# Fitting a nanobody to a charged helical surface

How do you grip a surface where greasy side chains lie among positive charges? A binder has to cover the nonpolar patches without stranding a lysine or arginine away from water or a partner. That is the problem at this helical site on H/ACA ribonucleoprotein complex subunit 2 from Perkinsus. Every structure and outcome here comes from a structure prediction model, with no experimental check.

Our target: MSDTETPSTTLYVSPIADPLMGGKLNARAMKLVKKAATSKNLRRGVPEVLKAIRKGQKGMVLLAADVYPVDVIAHVPAYCEKKGIPYAYVPSRQALGTACQTKRAASVVLVTEPKEDSTYTKTYEQVHKGVVAINPYL

Our starting nanobody: QVQLVESGGGLVQPGGSLRLSCVDSRSSSNILLSNWYRQAPGKERELVAALFIGGYTDYADSVKGRFTISRDNAKNTVYLQMRDLKPEDTAVYYCNLELMGLRERDPWGQGTQVTVSS

Folding the sequences together gives this model.
């Protein structure tokens, strides 16, 4: 007899969601995203993120691990690696969307590199260090 | 080794149309981005259109609504459909692919001339 609740596990995690942030780093990342949204240091959505990276925007990419179908975001990590952009997965597109200060879920965001010294910069550096530590592909 | 061959350029009157083709002889499956650039005499090369893996596109403001980038995977060909051509579209047009992998070369074609004159 198998457990029969549908894939109602509290969190679907895509098989390609590597590296996935742990709880402490995720919490800091959500704070960072909120600060970025407030200070207009955020690009949201696959087309806008890819376009910004192509144009040379530096920063970090956060991808939701629970996006289905995986094809929607599957090539974003490869592009980040090509362009030298740090990236990691966060567990929930709903949490990411809430951090973006929007009613919609968010599948991918680019948090832009800070240009000035501020609390945004401090939080950015903390998350950046964490992403680099967990991402073996960088 | 990837080789890109552009074709379809030529002389056309303002308001006319051309379709550029870029054939990828290697039929690479590791393409992240397909690009068309152009370079007019005395100017820097500029992006005209980009087609991301997954189907997203980006266009220079000067060509939005007039140009369309597309790819036919069966023919390993990237297209640039140009409509309502203007004299300022006169340039050599170059195809470029950005490939997966840090050590892969990003190939360029040799270019095809587009001339728009009355």
């Amino acid at each position: 007899m198998s457990d029969t609740e549908t894939p109602s596990t509290t969190l679907y995690v895509s098989p390609i969601a590597d590296p996935l942030m742990g709880g402490k780093l995720n919490a800091r990342a959500m704070k960072l995203v909120k600060k970025a949204a407030t200070s207009k240091n955020l690009r949201r959505g696959v087309p806008e993120v890819l376009k910004a990276i192509r144009k040379g925007q530096k920063g970090m990419v956060l991808l939701a691990a629970d996006v289905y179908p995986v094809d929607v975001i599957a090539h974003v990590p490869a592009y980040c690696e090509k362009k030298g952009i740090p990236y990691a997965y966060v567990p929930s597109r709903q949490a990411l969307g809430t951090a973006c200060q929007t009613k919609r879920a968010a599948s991918v965001v680019l948090v832009t590199e800070p240009k000035e010294d501020s609390t945004y910069t401090k939080t950015y550096e903390q998350v950046h260090k964490g992403v680099v530590a967990i991402n073996p592909y960088l | 080794q990837v080789q890109l061959v552009e074709s379809g350029g030529g002389l056309v009157q303002p308001g006319g149309s051309l379709r550029l083709s870029c054939v990828d002889s290697r039929s690479s499956s590791n393409i992240l981005l397909s690009n068309w650039y152009r370079q007019a005499p005395g100017k820097e090369r500029e992006l005209v259109a980009a087609l991301f893996i997954g189907g997203y596109t980006d266009y220079a403001d000067s060509v939005k609504g007039r140009f369309t980038i597309s790819r036919d995977n069966a023919k390993n060909t990237v297209y640039l459909q140009m409509r309502d051509l203007k004299p300022e579209d006169t340039a050599v047009y170059y195809c470029n692919l950005e490939l997966m992998g840090l050590r892969e070369r990003d190939p360029w074609g040799q270019g095809t001339q587009v001339t728009v004159s009355s």

Numbering runs sequentially along each chain, not by an antibody scheme. At the start, the binder's CDR1 and CDR2 loops rest against target residues including L50, R54, H75 and Y79, while CDR3 meets target K82 and K83. Each round modifies the current lead and is judged against it.

## Round 1: F52L, D58G, E98D and G101D

We begin with F52L and D58G in CDR2, plus E98D and G101D in CDR3. Predicted affinity decreases sharply. In the lead, binder F52 lies against target L50, R54 and Y79, while binder D58 and E98 pair with target R54 and K83, respectively. Shrinking these side chains could undo that, but the model cannot place the variant reliably, and we cannot single out one replacement.

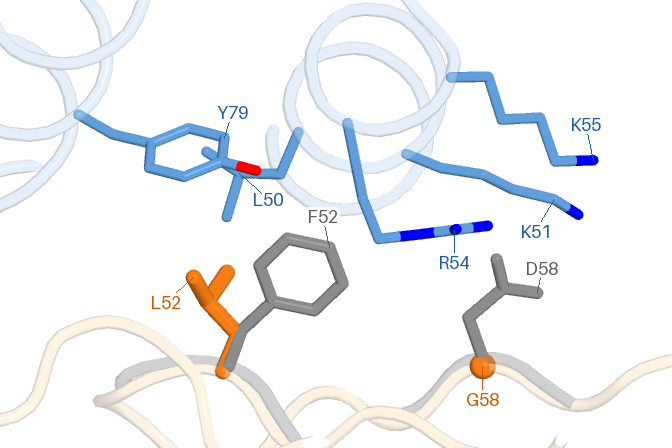
F52L and D58G laid onto the earlier pose, with old side chains gray, new ones orange, and target L50, K51, R54 and Y79 blue. Only one of the repeated predictions is pictured each time, with dashes for its possible hydrogen bonds; some don't hold up in repeat predictions, and the text doesn't count them.

## Round 2: I53P

I53P, in CDR2, is expected to hurt. Proline touches target H75 just as isoleucine does, and binder L33 even gains contact with target Y79. The contacts don't explain the loss, though proline's constrained backbone may suit this loop poorly.

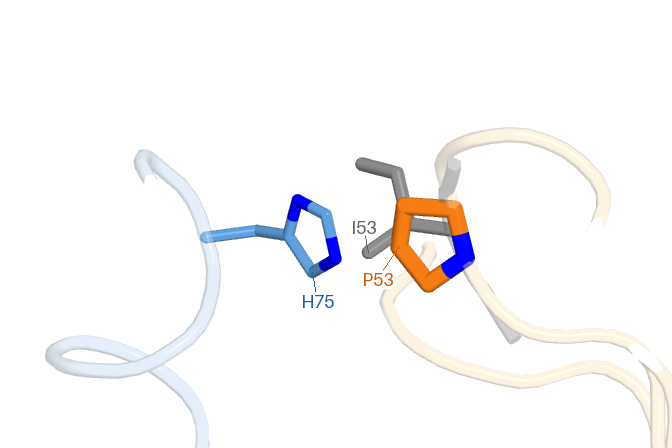
I53P beside target H75.

## Round 3: L32F

With L32F in CDR1, predicted affinity is essentially unchanged. The ring meets the same target residues as leucine, A78, Y79 and K82, and binder E98 adds a hydrogen bond to that tyrosine. There seems to be room for a larger nonpolar group but no reward, so L32 stays.

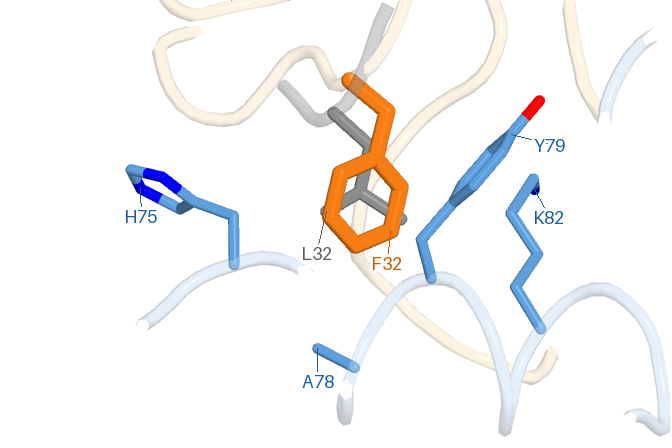
L32F among target H75, A78, Y79 and K82.

## Round 4: E98Y

E98Y, in CDR3, makes the nanobody far less likely to bind, by the model. Glutamate forms a salt bridge with target K83, while the tyrosine variant has no dependable pose. A bulky neutral ring is probably a poor substitute for a carboxylate among these positive charges.

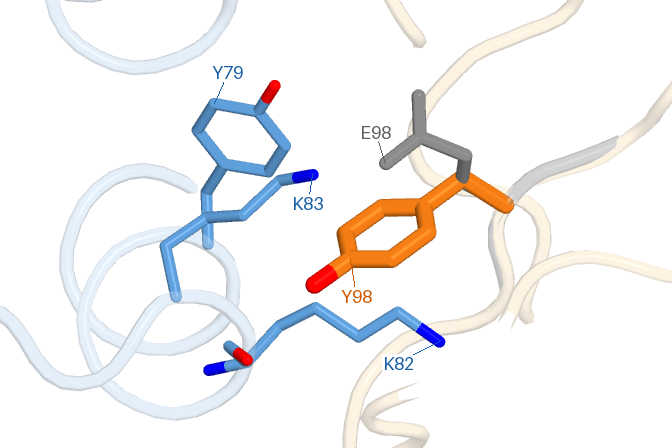
E98Y laid onto the earlier pose, near target Y79, K82 and K83.

## Round 5: I53R, D58F, E98D and G101S

Now I53R and D58F in CDR2 join E98D and G101S in CDR3, and the variant comes out far behind in the prediction. Its placement is uncertain. It removes the acid paired with target R54, shortens the one reaching target K83, and puts a positive charge where isoleucine meets target H75. Any of these could contribute.

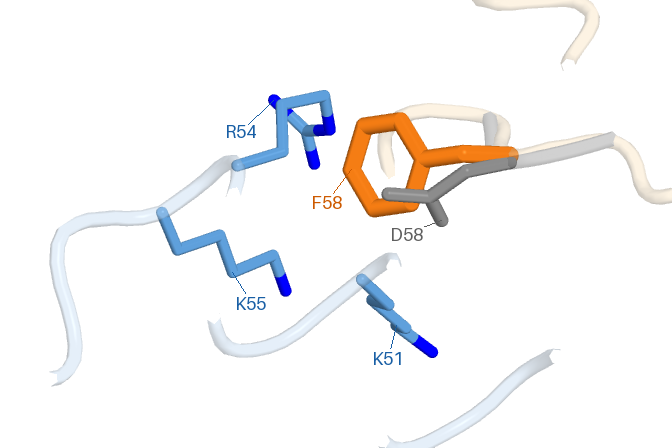
D58F laid onto the earlier pose, near target K51, R54 and K55.

## Round 6: L32H

The CDR1 variant L32H is predicted to bind much more weakly. Leucine nestles against target A78, Y79 and K82, but with histidine the model finds no convincing arrangement. Since phenylalanine is tolerated, histidine's polarity is a likelier problem than its size.

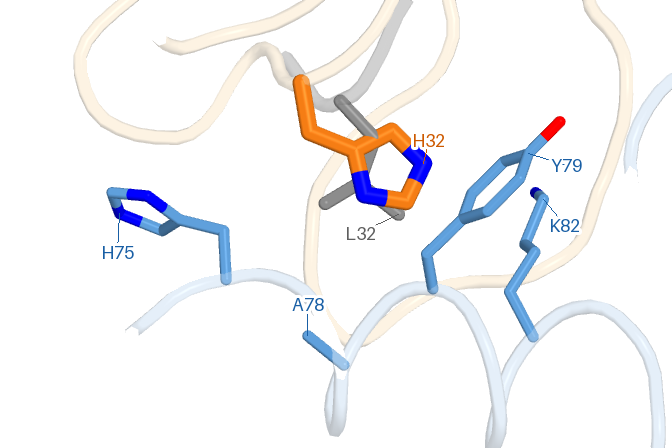
L32H laid onto the earlier pose, with target H75, A78, Y79 and K82.

## Round 7: F52Y

F52Y adds a hydroxyl in CDR2, and predicted affinity decreases steeply. Phenylalanine sits against target L50, R54 and Y79, and we have no trustworthy contacts for tyrosine. Perhaps the hydroxyl lacks room, or gives up water without finding a hydrogen-bond partner.

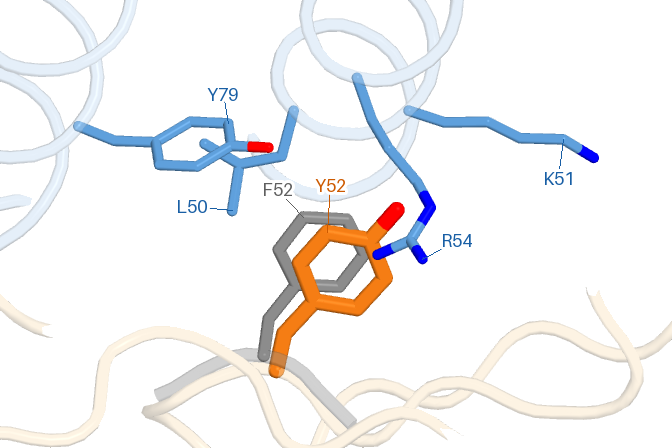
F52Y with target L50, K51, R54 and Y79.

## Round 8: L33F

L33F, in CDR1, comes out ahead in the prediction. Leucine touches target R54, whereas phenylalanine reaches target Y79 as well. A flat ring plausibly suits both the arginine and the tyrosine.

The neighbours adjust too. Binder N35 gains a hydrogen bond to target R54, binder F52 trades target R54 for H75, and binder Y56 trades target V46 for L50. Binder D58 loses its packing against target K51. We carry L33F forward in the current lead.

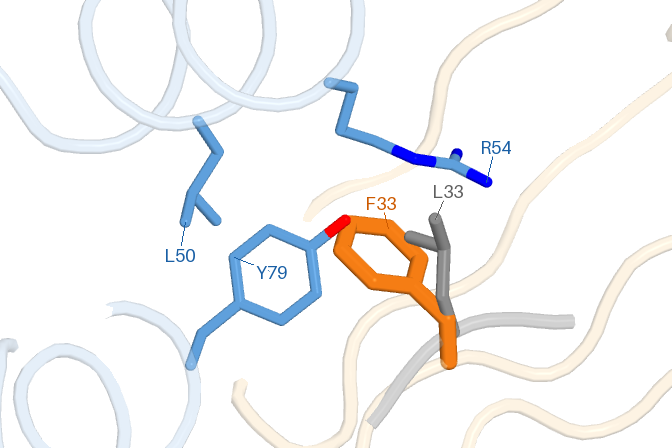
L33F with target L50, R54 and Y79.

## Round 9: L99Q

L99Q, in CDR3, leaves the prediction about where it was. This position hydrogen-bonds to target K82 through its backbone, which may be why glutamine serves equally well. Binder L102 loses contact with that lysine at no evident cost. The lead keeps L99.

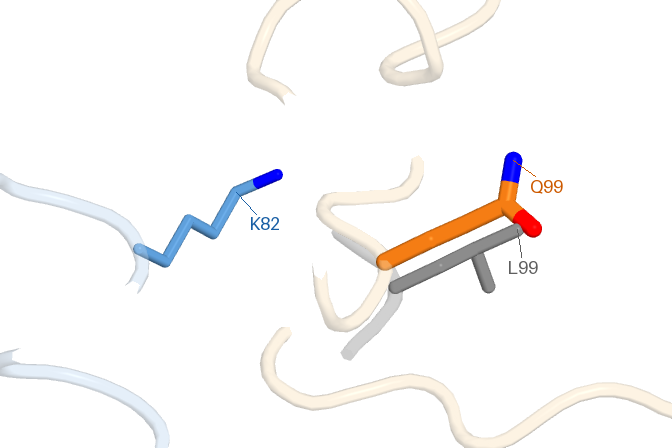
L99Q beside target K82.

## Round 10: F33H, I53F, L99I and D106S

Spread across the three loops, F33H, I53F, L99I and D106S are expected to hurt badly. No reliable complex emerges. The variant puts a more polar ring where binder F33 meets target R54 and Y79, adds bulk beside target H75, and removes the acid paired with target K82. We cannot separate those effects.

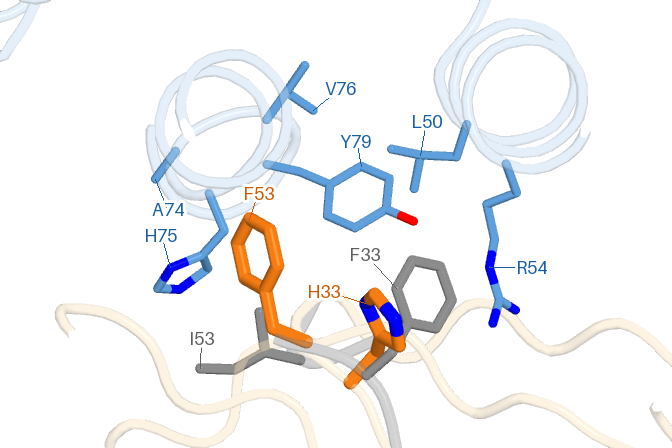
I53F and F33H laid onto the earlier pose, near target L50, R54, H75 and Y79.

## Round 11: L32M, G101K, L102P and D106A

Combine L32M in CDR1 with G101K, L102P and D106A in CDR3, and the design is much less likely to bind, by the model. In the lead, these positions all lie by target K82, while the variant's contacts are unresolved. Removing an acid and adding a lysine there could create repulsion, although methionine or proline may also matter.

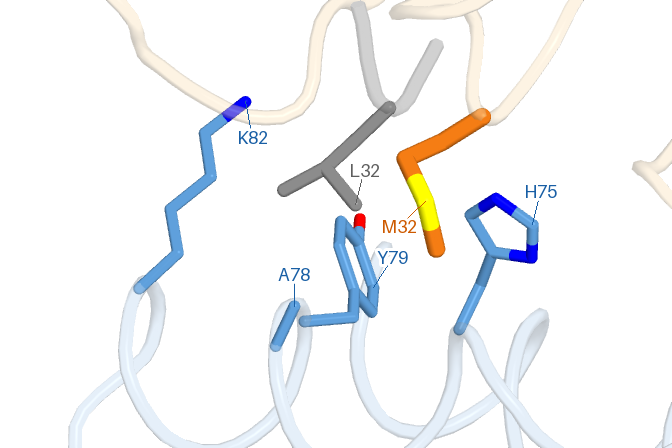
L32M with target H75, A78, Y79 and K82.

## Round 12: L32S

With L32S in CDR1, the nanobody is predicted to bind more weakly. Serine still touches target Y79 but loses A78 and K82. Binder M100 picks up contact with target A78, apparently too little to make up for leucine's nonpolar surface.

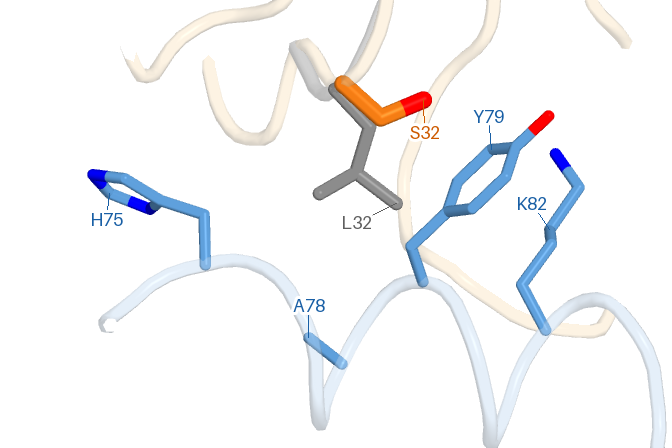
L32S among target H75, A78, Y79 and K82.

## Round 13: G101S

G101S, in CDR3, makes no appreciable difference to predicted affinity. Glycine and serine both merely graze target K82, suggesting that neither contributes much directly. The current lead stands.

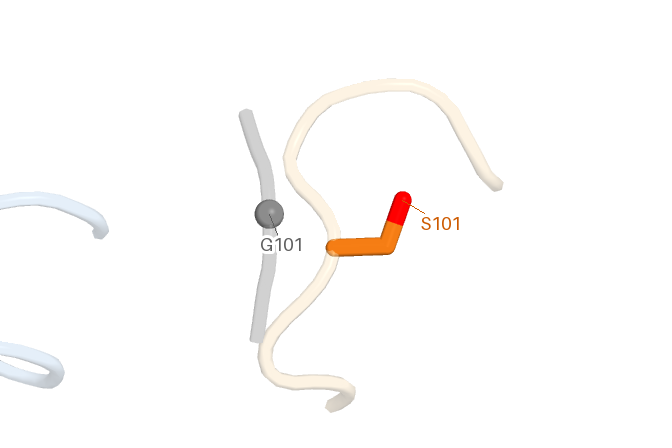
G101S, with no target residue near enough to be drawn.

## Round 14: A50D, D58Y, E98V and L102N

A50D and D58Y in CDR2, with E98V and L102N in CDR3, come out far behind in the prediction. In the current lead, binder D58 pairs with target K51, and binder E98 bridges target R54 and K83 while hydrogen-bonding to Y79. Losing those acids plausibly outweighs anything a new aspartate near target R54 offers, but without a credible pose the cause stays open.

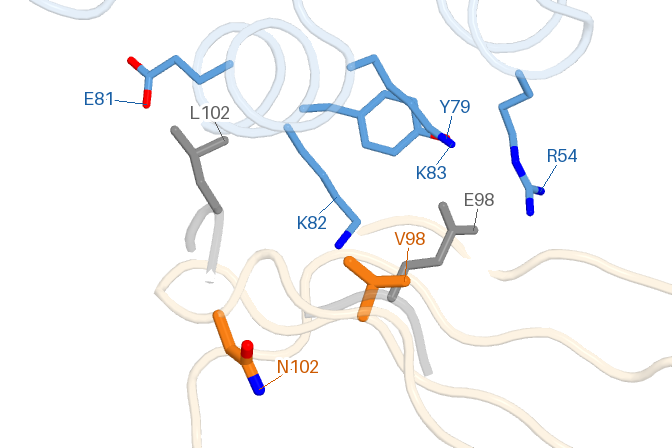
E98V and L102N laid onto the earlier pose, near target R54, Y79, E81, K82 and K83.

## Round 15: L32V

L32V shortens a CDR1 side chain, and predicted affinity decreases greatly. The model no longer settles on a binding geometry. Valine branches close to the backbone and may fail to span target A78, Y79 and K82 as leucine does. Being nonpolar seems insufficient here, and the contacts don't explain why serine suffers less.

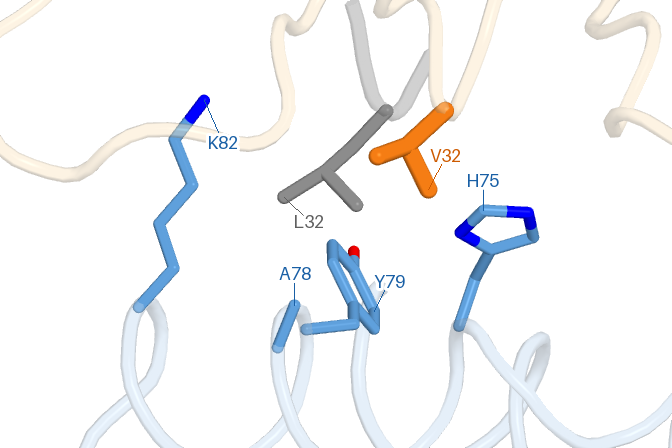
L32V with target H75, A78, Y79 and K82.

## Round 16: F52I

F52I, in CDR2, is expected to hurt severely. Phenylalanine rests on target L50 and H75, while isoleucine meets target K51 instead. Binder L32 loses target A78, binder Y56 loses target L50, and the salt bridge from binder E98 to target K83 breaks. New contacts from binder D58, M100 and L102 do not compensate. The ring may help hold the whole interface in register.

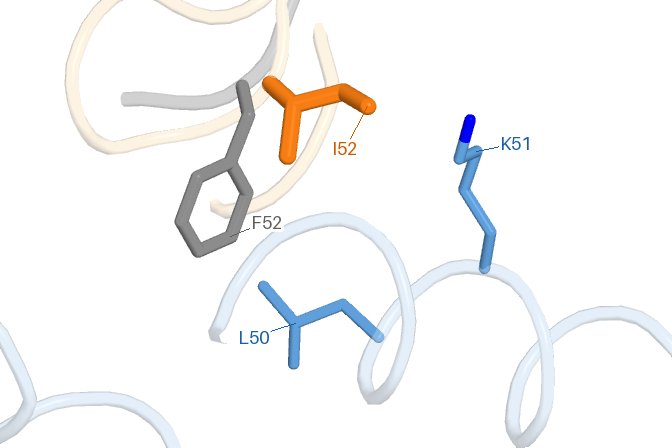
F52I near target L50 and K51, with the old binder laid onto the new pose.

## Round 17: F33L, Y56G, G101S and L102P

Carrying F33L, Y56G, G101S and L102P across its three loops, this variant is predicted to bind far more weakly. Leucine at binder position 33 still touches target R54 and Y79, but glycine gives up the tyrosine's hold on target P47 and L50, and proline leaves target K82. Target R54 loses its bonds to binder N35 and E98 and pairs with binder D58 instead. The damage may well be shared among several replacements.

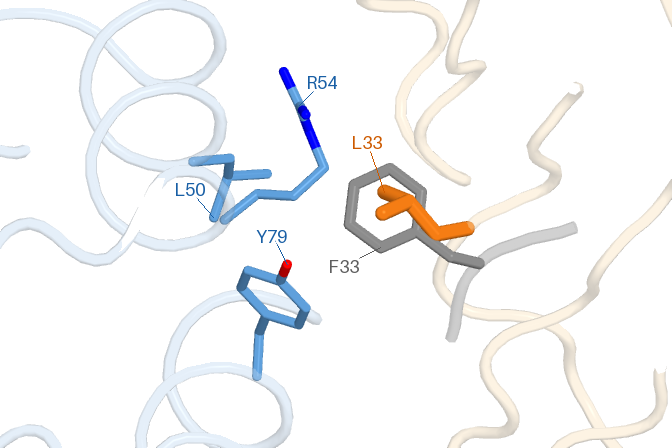
F33L with target L50, R54 and Y79.

## Round 18: I53V, M100R, G101S and R105P

With I53V in CDR2 and M100R, G101S and R105P in CDR3, predicted affinity increases. Where methionine only brushes target H75 and A78, arginine lies against A78 and forms a salt bridge with target E81. Valine keeps the contact with target H75, serine still skims target K82, and binder position 105 makes no lasting contact either way. The new charge pair is a tempting explanation, but no variant isolates it. All four replacements are carried forward.

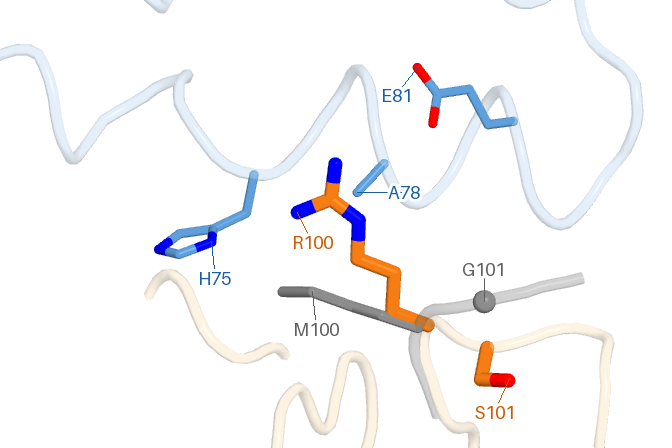
M100R and G101S with target H75, A78 and E81.

## What this target wants from a binder

The best design overall is the one from round 18, carrying L33F, I53V, M100R, G101S and R105P. It comes out far ahead of the start in the prediction, with a confidently modelled interface.

Its sequence: QVQLVESGGGLVQPGGSLRLSCVDSRSSSNILFSNWYRQAPGKERELVAALFVGGYTDYADSVKGRFTISRDNAKNTVYLQMRDLKPEDTAVYYCNLELRSLREPDPWGQGTQVTVSS

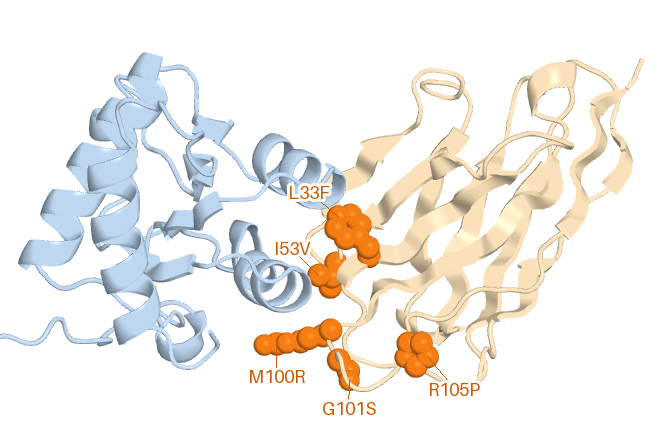
The whole final complex, with the target pale blue, the binder pale orange, and side chains that differ from the start as orange spheres.

The predictions favor a nonpolar centre, with binder positions 32, 33 and 52 gathered around target Y79. Position 32 takes leucine or phenylalanine, and positions 33 and 52 do best with phenylalanine among the residues tried. Alongside them, binder V53 covers target H75, and binder Y56 covers target P47 and L50.

Around that centre, the favored design matches charges. Binder E98 pairs with target R54 and K83, binder D58 with target K51, binder D106 with target K82, and binder R100 with target E81. Of these, only E98 is probed alone. Binder N35 adds a hydrogen bond to target R54, and there is some freedom at binder positions 99 and 101, which tolerate glutamine and serine, respectively.

On the binder, the predictions argue against histidine, serine or valine at 32, tyrosine or isoleucine at 52, proline at 53, and tyrosine at 98. Combinations that remove the interface acids also fare poorly. By the model, this site calls for closely fitted nonpolar side chains in the middle, with a partner for the charges around them.